Changing a nanobody at the surface of a DUF2344 protein

The target is a bacterial DUF2344 domain-containing protein, and the sequence used here may be just one domain of it. Every structure below is computed, as is every judgment that a change strengthens, weakens or preserves binding, and none of it is measured.

Target sequence: MGQVKYTYRFDFAKGGPSIYISHLDLLRLLGRAARRAELPVVLTEGFHPRMKIKLFRAVKLGVEADCETGEIVLKERRNENDIRKSWQKELPAGIVIQRLTFIP

The binder is a nanobody (VHH), and residues are numbered sequentially along each chain, with no antibody numbering scheme.

Starting design: QVKLQQSGGGLVQPGGSLRLSCAASESILAFNTAGWYRQAPGNQRELVATIDIFDRTKYADSVKGRFTISRDNAKNTVYLQMNNLEPGDTAVYYCNLARYSGGKLIEQYWGQGTQVTVSS

Structure prediction before any mutation:
Amino acid sequence: MGQVKYTYRFDFAKGGPSIYISHLDLLRLLGRAARRAELPVVLTEGFHPRMKIKLFRAVKLGVEADCETGEIVLKERRNENDIRKSWQKELPAGIVIQRLTFIP
Amino acid sequence: QVKLQQSGGGLVQPGGSLRLSCAASESILAFNTAGWYRQAPGNQRELVATIDIFDRTKYADSVKGRFTISRDNAKNTVYLQMNNLEPGDTAVYYCNLARYSGGKLIEQYWGQGTQVTVSS
């Protein structure tokens, strides 16, 4: 468990083949993809730790979203384009990580 | 800030083919719309083709069945394959990358233009 946290804002889109993914399932899918990409995501404290990934708005089932924002928190600094590429490789068609920005 | 470098134009005989390329200096995934436009002398710039972030395409009626827009996200490049070219396709072709939110244009960038000439 690291004390240092590296917050990245990411822009994303959901649609096409993935239009019928619910908000909760999208969060689960993003987390599983981050794990498969070997991203060192910070876990929340407490009895039931969760990956620190959040979406700024609910992205509803059946609704296309092509300009949304979230945050992911890592234990280590990583190059933004490397994060995007490795994360994208583990995501299904229609879930697009458009860019990441490190938040100092 | 984002630079779009075009290539692939030139002179071709009617019935010929060309492929236009538009290479971006940054990731094209940040833009939810990519497109090709063209302008012949004395005319307004007109839409030729668009592709969105979900790979849905639209074409002007005059090019349907002959032109194909595509993109390669790994190379940050947008393409226009132009087949069965006609003299009426003669124009300067411009690529465009745009980001829309709620139907409003947030940012866009244009390539420098590529001349396509179809000789009779």

The starting design meets the target with all three of its CDR loops. In CDR1, L29 rests against the target's V96, A30 against its R99 and N32 against its D66. In CDR2, I53 also touches V96, F54 lies across the target's A13, K14, G15, E64 and G94, and R56 forms a salt bridge with E64. In CDR3, S101 leans on the target's C67, and E107 pairs with the target's R99.

Both chains have an arginine at position 99. The binder's R99, in CDR3, touches the target's C67, hydrogen-bonds to its Q98 and sits near the like charge of its R99. Each mutant below is made from the best design so far and compared with it.

1. Y100T is worth a look, because it is predicted to improve binding greatly. The tyrosine at this CDR3 position only grazes the target's D66 and C67, whereas threonine hydrogen-bonds to D66. The backbones of the binder's G102 and G103 now bond to D66 as well. A likely reading is that the short hydroxyl side chain suits the aspartate and lets the loop settle around it. Binder F54 loses touch with target E64, and binder R99 loses its bond to target Q98, but the trade is favorable and Y100T is carried forward.

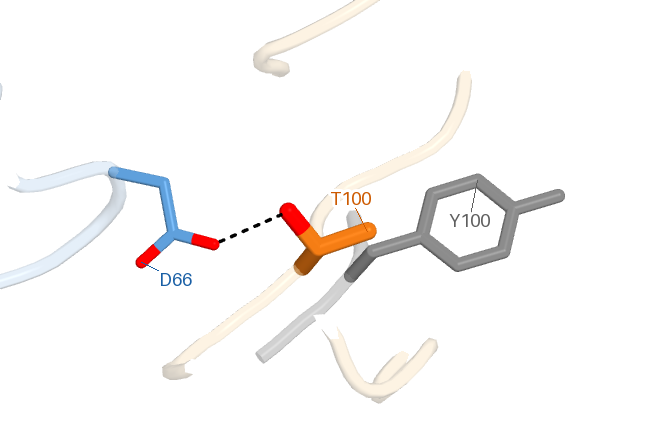
Y100T beside the target's D66, with the old side chain in gray, the new one in orange and target residues in blue. These views use one predicted model apiece and draw its polar contacts as dashes; the description keeps to bonds found in a majority of the models.

2. Binding is next evaluated for A98H, which helps in the prediction. Neither alanine nor histidine at this CDR3 position keeps up any contact with the target, so the contacts do not explain the gain. An effect on the shape of the loop is possible, though only a guess. A98H joins the best design so far.

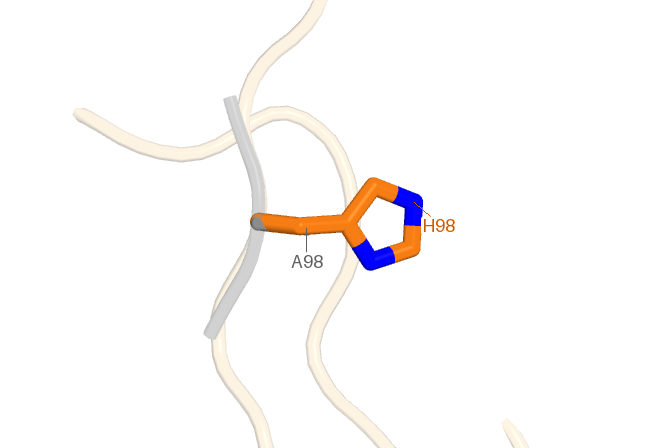
A98H, with no target residue near enough to be drawn.

3. With L29D, predicted binding moves upward. This CDR1 residue lies against the target's V96 both as leucine and as aspartate, so the gain comes without a new partner. Leucine might seem the more natural neighbor for a valine, but the target's R84 is also nearby, and a large greasy side chain may be a poor match for such a mixed surface. L29D is kept.

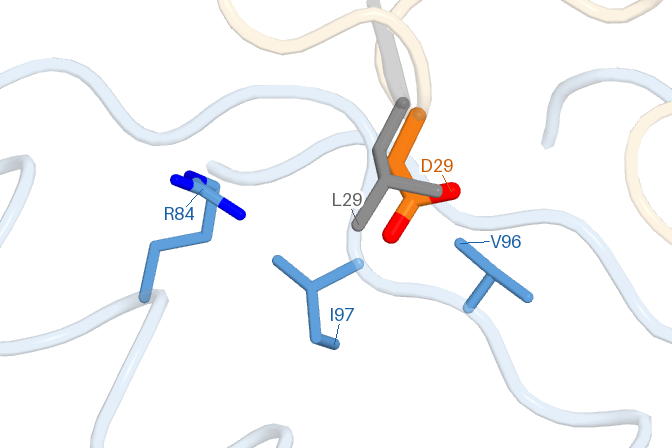
L29D with the target's R84, V96 and I97.

4. For D55G, the modelled effect on binding is about neutral. Position 55 sits in CDR2 between F54 and R56, which both reach the target, yet it makes no lasting contact itself as aspartate or glycine. The binder's I53 loses its contact with target Q98, at no evident cost. The change is set aside.

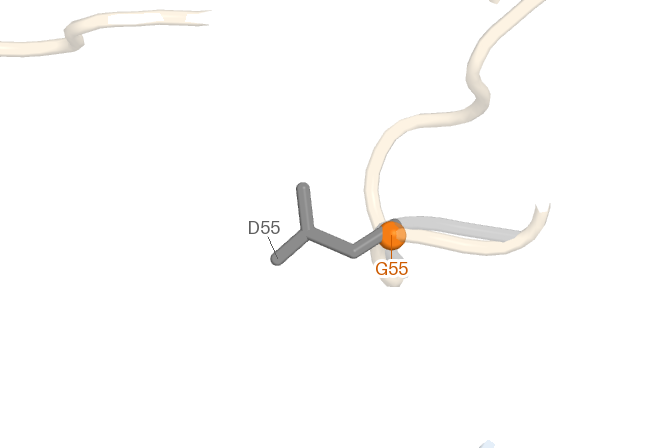
D55G, with no target residue within drawing range.

5. According to the structural model, L105V leaves binding essentially unaffected. Neither the leucine nor the shorter valine at this CDR3 position engages the target consistently, so trimming the side chain has little to disturb at the interface. The best design so far keeps its leucine.

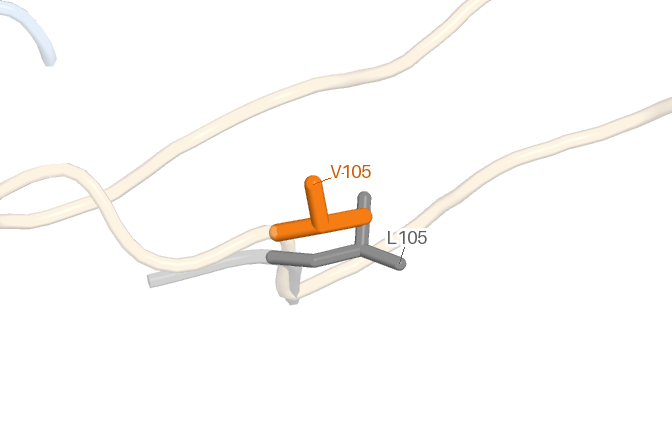
L105V, which has no target residue close enough to show.

6. The computed verdict on T100Y is strongly detrimental. Restoring the original tyrosine takes away the threonine that hydrogen-bonds to the target's D66, and the model can no longer place the nanobody with confidence. This agrees with the first mutant, now with H98 and D29 present in the binder. Tyrosine has a hydroxyl too, but carries it at the end of a rigid ring, probably in the wrong place for D66. T100 stays.

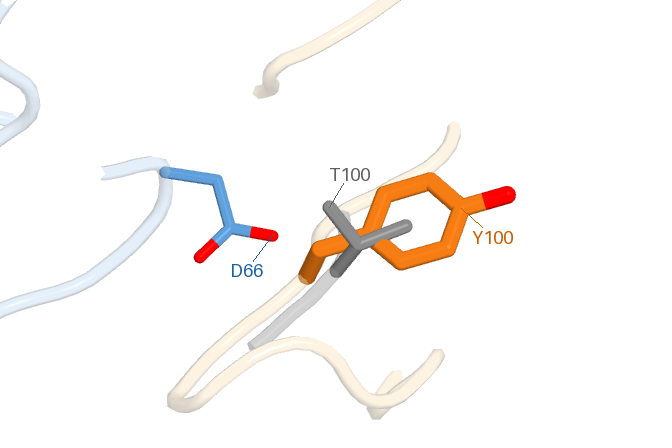
T100Y near the target's D66, with the mutant laid onto the earlier design's pose.

7. A34M is worth a look, because it is predicted to leave binding about where it is. This CDR1 position stays out of regular contact with the target as either residue. Elsewhere, the binder's D29 gains a salt bridge with the target's R84, on a helix. That pairing brings no clear benefit, a reminder that an extra contact need not make a better design. This mutant is not adopted.

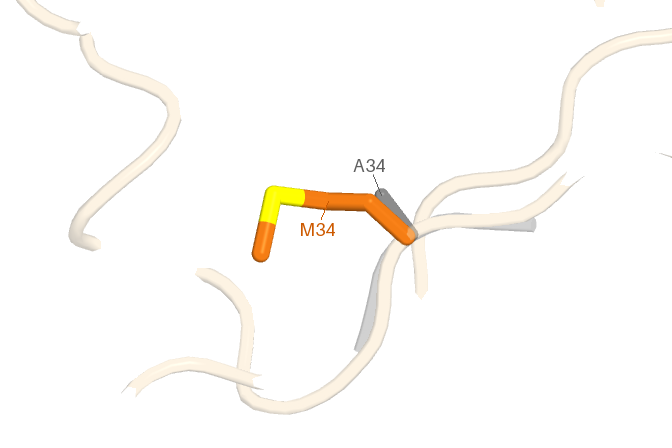
A34M, with no target residue close enough to appear.

8. Evaluated for binding, D29F comes out worse in the model. Phenylalanine rests against the target's V96, just as aspartate does and leucine did before it. Both large hydrophobic residues have now fared worse than aspartate, which suggests that adding greasy bulk to this part of CDR1 is unhelpful. These comparisons alone cannot separate size from charge. D29 is retained.

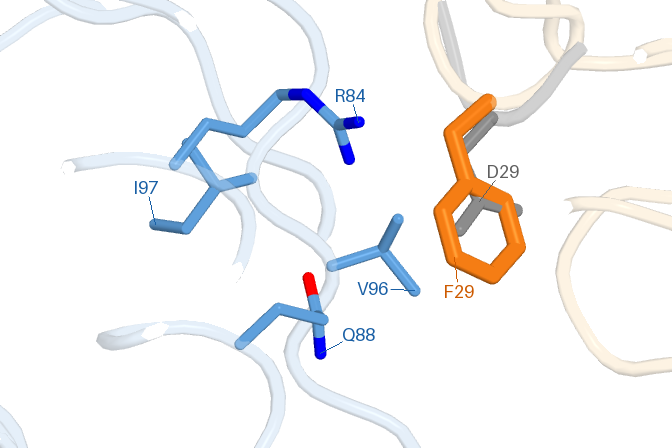
D29F with the target's R84, Q88, V96 and I97.

9. With E107L, predicted binding heads sharply downward. The CDR3 glutamate forms a salt bridge with the target's R99, which leucine cannot do, and the mutant has no reliable docked position. The glutamate may matter all the more because the binder's own R99 lies near that same target arginine, where a negative charge could ease the repulsion. E107 stays.

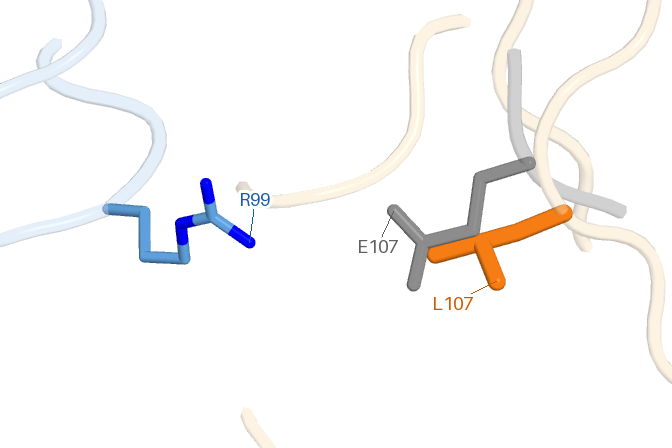
E107L beside the target's R99.

10. For S101L, the computed effect is very unfavorable for binding. Serine sits against the target's C67, within the stretch of CDR3 that bonds to D66. With leucine there, the model finds no convincing way to seat the nanobody. The likeliest explanation is that a larger side chain does not fit where the two loops come so close. The serine is kept.

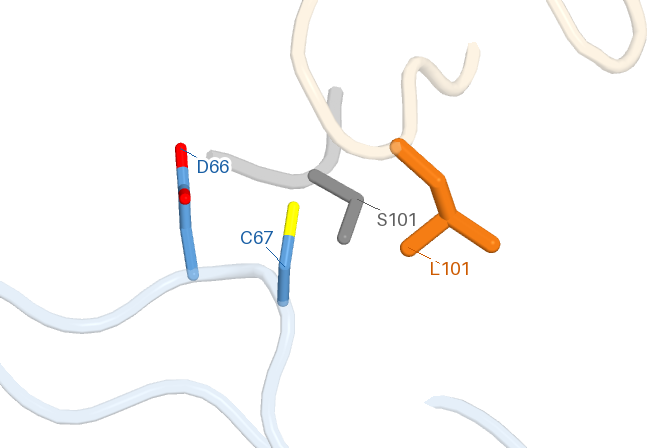
S101L with the target's D66 and C67.

11. According to the structural model, S27Q/A30R/R99Y greatly decreases binding. Before the changes, the binder's S27 just brushes target R84, and its A30 lies against target R99. The binder's R99, by this stage, touches the target's D11 and forms a salt bridge with it. Afterward there is no trustworthy pose to inspect. Arginine at 30 would bring positive charge up to a target arginine, and tyrosine at 99 would give up the salt bridge, but the blame cannot be assigned among simultaneous changes. None is carried forward.

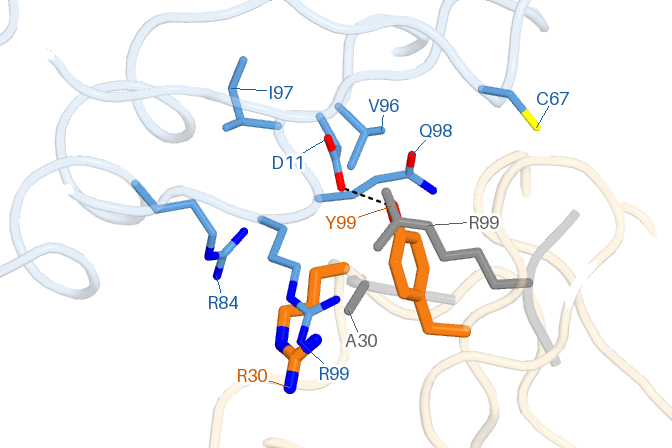
The R99Y and A30R changes, with the target's D11, C67, R84 and V96 through R99.

12. The verdict on N32R/F54R/S101K is a large predicted loss of binding. In the best design so far, N32 hydrogen-bonds to the backbone of target D66, and S101 touches target C67. F54 spreads over the target's A13, K14, G15, G16, G94 and V96. The mutant puts long, positive side chains at all these spots, and its placement becomes uncertain. Although the target's E64 and D66 are acidic, any attraction seems unable to make up for the close fit that is lost. No single change can be held responsible, and all are dropped.

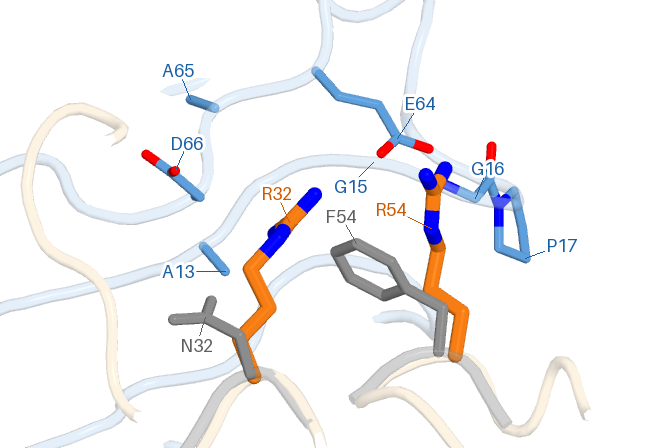
F54R and N32R laid onto the earlier design's pose, near the target's A13, G15 through P17 and E64 through D66.

13. G103H is worth a look, because it is predicted to impair binding severely. The CDR3 glycine bonds to the target's D66 through its backbone, while histidine holds no stable contact with the target. The damage spreads: binder T100 loses its own bond to D66, and binder I53 comes away from target A13. Glycine can adopt backbone angles that other residues find costly, so it may be what allows this turn to take its shape. G103 stays.

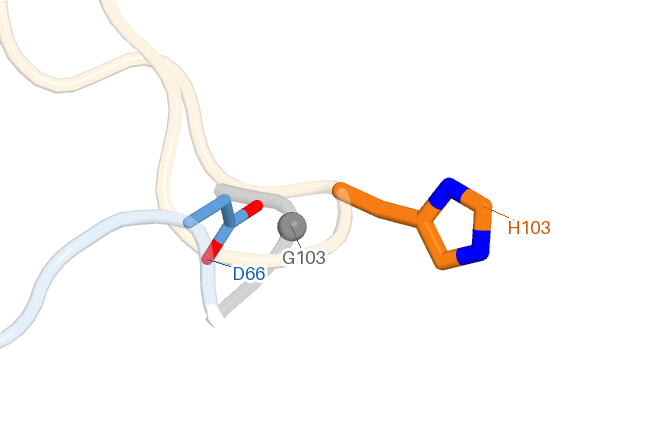
G103H near the target's D66.

14. Binding is evaluated for F54V, which hurts it badly in the prediction. The CDR2 phenylalanine covers the glycine-rich patch formed by the target's A13 through G16, G94 and V96, and with valine the model cannot settle on a dependable complex. Glycines leave backbone exposed, giving a flat ring a good surface to lie on. Valine is hydrophobic too, but presumably too short to span it. F54 is retained.

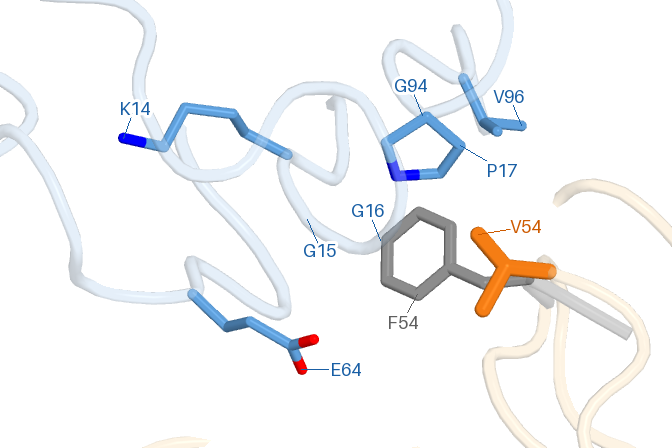
F54V laid onto the earlier design's pose, with the target's K14 through P17, E64, G94 and V96.

15. With I28L/A34M/L105V, the direction of predicted binding is upward. None of these positions, 28 and 34 in CDR1 and 105 in CDR3, has a persistent target contact before or after. The binder's R99 even loses its close packing with target D11, so the contacts offer no explanation. A34M and L105V were each neutral alone, but I28L is not tested by itself, and the gain could come from it or from the combination. All three enter the best design so far.

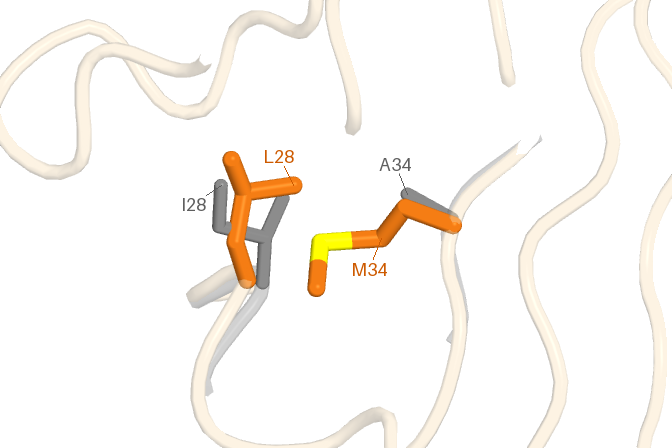
The I28L and A34M changes, with no target residue near enough to draw.

16. For D29A, the expected effect on binding is close to neutral. Aspartate rests on the target's V96, whereas alanine only skims R84, V96, I97 and Q98, and binder I53 loses contact with target A13. Since alanine does about as well, the negative charge appears dispensable. Taken with leucine and phenylalanine, this suggests that position 29 mainly benefits from avoiding a large hydrophobic side chain. D29 remains in place.

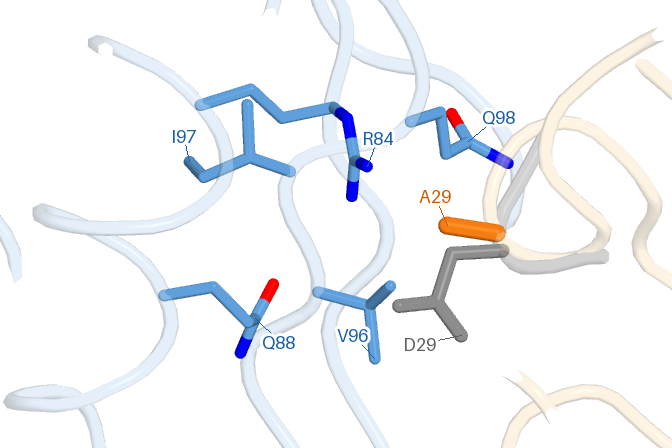
D29A with the target's R84, Q88 and V96 through Q98.

17. According to the structural model, S27Q makes little difference to binding. The longer glutamine turns a glancing CDR1 contact with the target's R84 into a fuller one, without a clear reward. Its harmlessness here hints that the trouble in mutant 11 came from A30R, R99Y or the combination, although the surrounding design has changed since then. S27Q is not taken up.

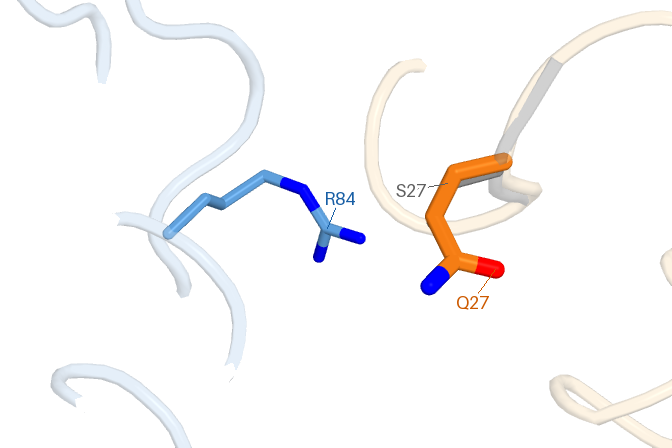
S27Q beside the target's R84.

18. The computed verdict on T100R is roughly inconsequential. Arginine lies against the target's D66 and replaces threonine's hydrogen bond with a salt bridge, while the backbone bonds from binder G102 and G103 to D66 disappear. The gain and the losses seem to cancel. Position 100 can therefore take a long side chain, and what threonine and arginine apparently share, unlike tyrosine, is a good way to engage D66. T100 is kept.

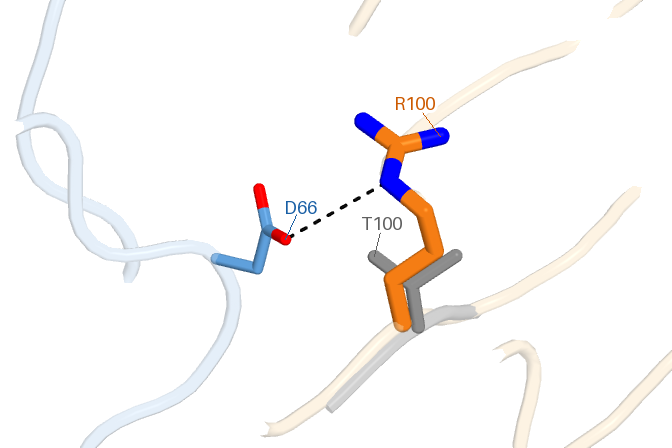
T100R beside the target's D66.

The best design overall is mutant 15, which differs from the start by I28L/L29D/A34M/A98H/Y100T/L105V. It is predicted to bind far better than the starting design, and its interface is modelled with confidence.

Final design: QVKLQQSGGGLVQPGGSLRLSCAASESLDAFNTMGWYRQAPGNQRELVATIDIFDRTKYADSVKGRFTISRDNAKNTVYLQMNNLEPGDTAVYYCNLHRTSGGKVIEQYWGQGTQVTVSS

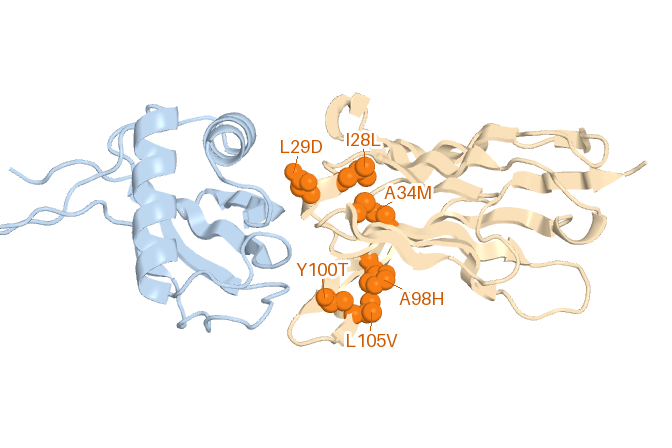
The whole final complex, with the target in pale blue, the binder in pale orange and side chains that differ from the start as orange spheres.

The predictions favor a binder that holds the target's D66 loop closely. That means a side chain at 100 that can bond to the aspartate, with threonine or arginine both serving, a small serine at 101 against C67, and glycine at 103. In the final model, the binder's N32 and the backbone of its G102 add to this hold. The target's glycine-rich patch calls for a broad side chain like the ring of F54, flanked by I53 and by R56, which pairs with target E64.

The target's R99 favors an acidic partner at binder position 107, and in the final model it also pairs with binder E26, while the binder's R99 pairs with target D11. Beside target V96, a modest side chain such as aspartate or alanine suits position 29. H98 and the L28/M34/V105 set are favored too, for reasons the contacts do not reveal.

The predictions argue against tyrosine at 100, added bulk at 101 or 103, shrinking F54 to valine, removing the charge at 107, and large hydrophobic residues at 29. Both combinations that introduce positive side chains into the interface also fare badly, and extra contact with the target's R84 earns no clear predicted gain.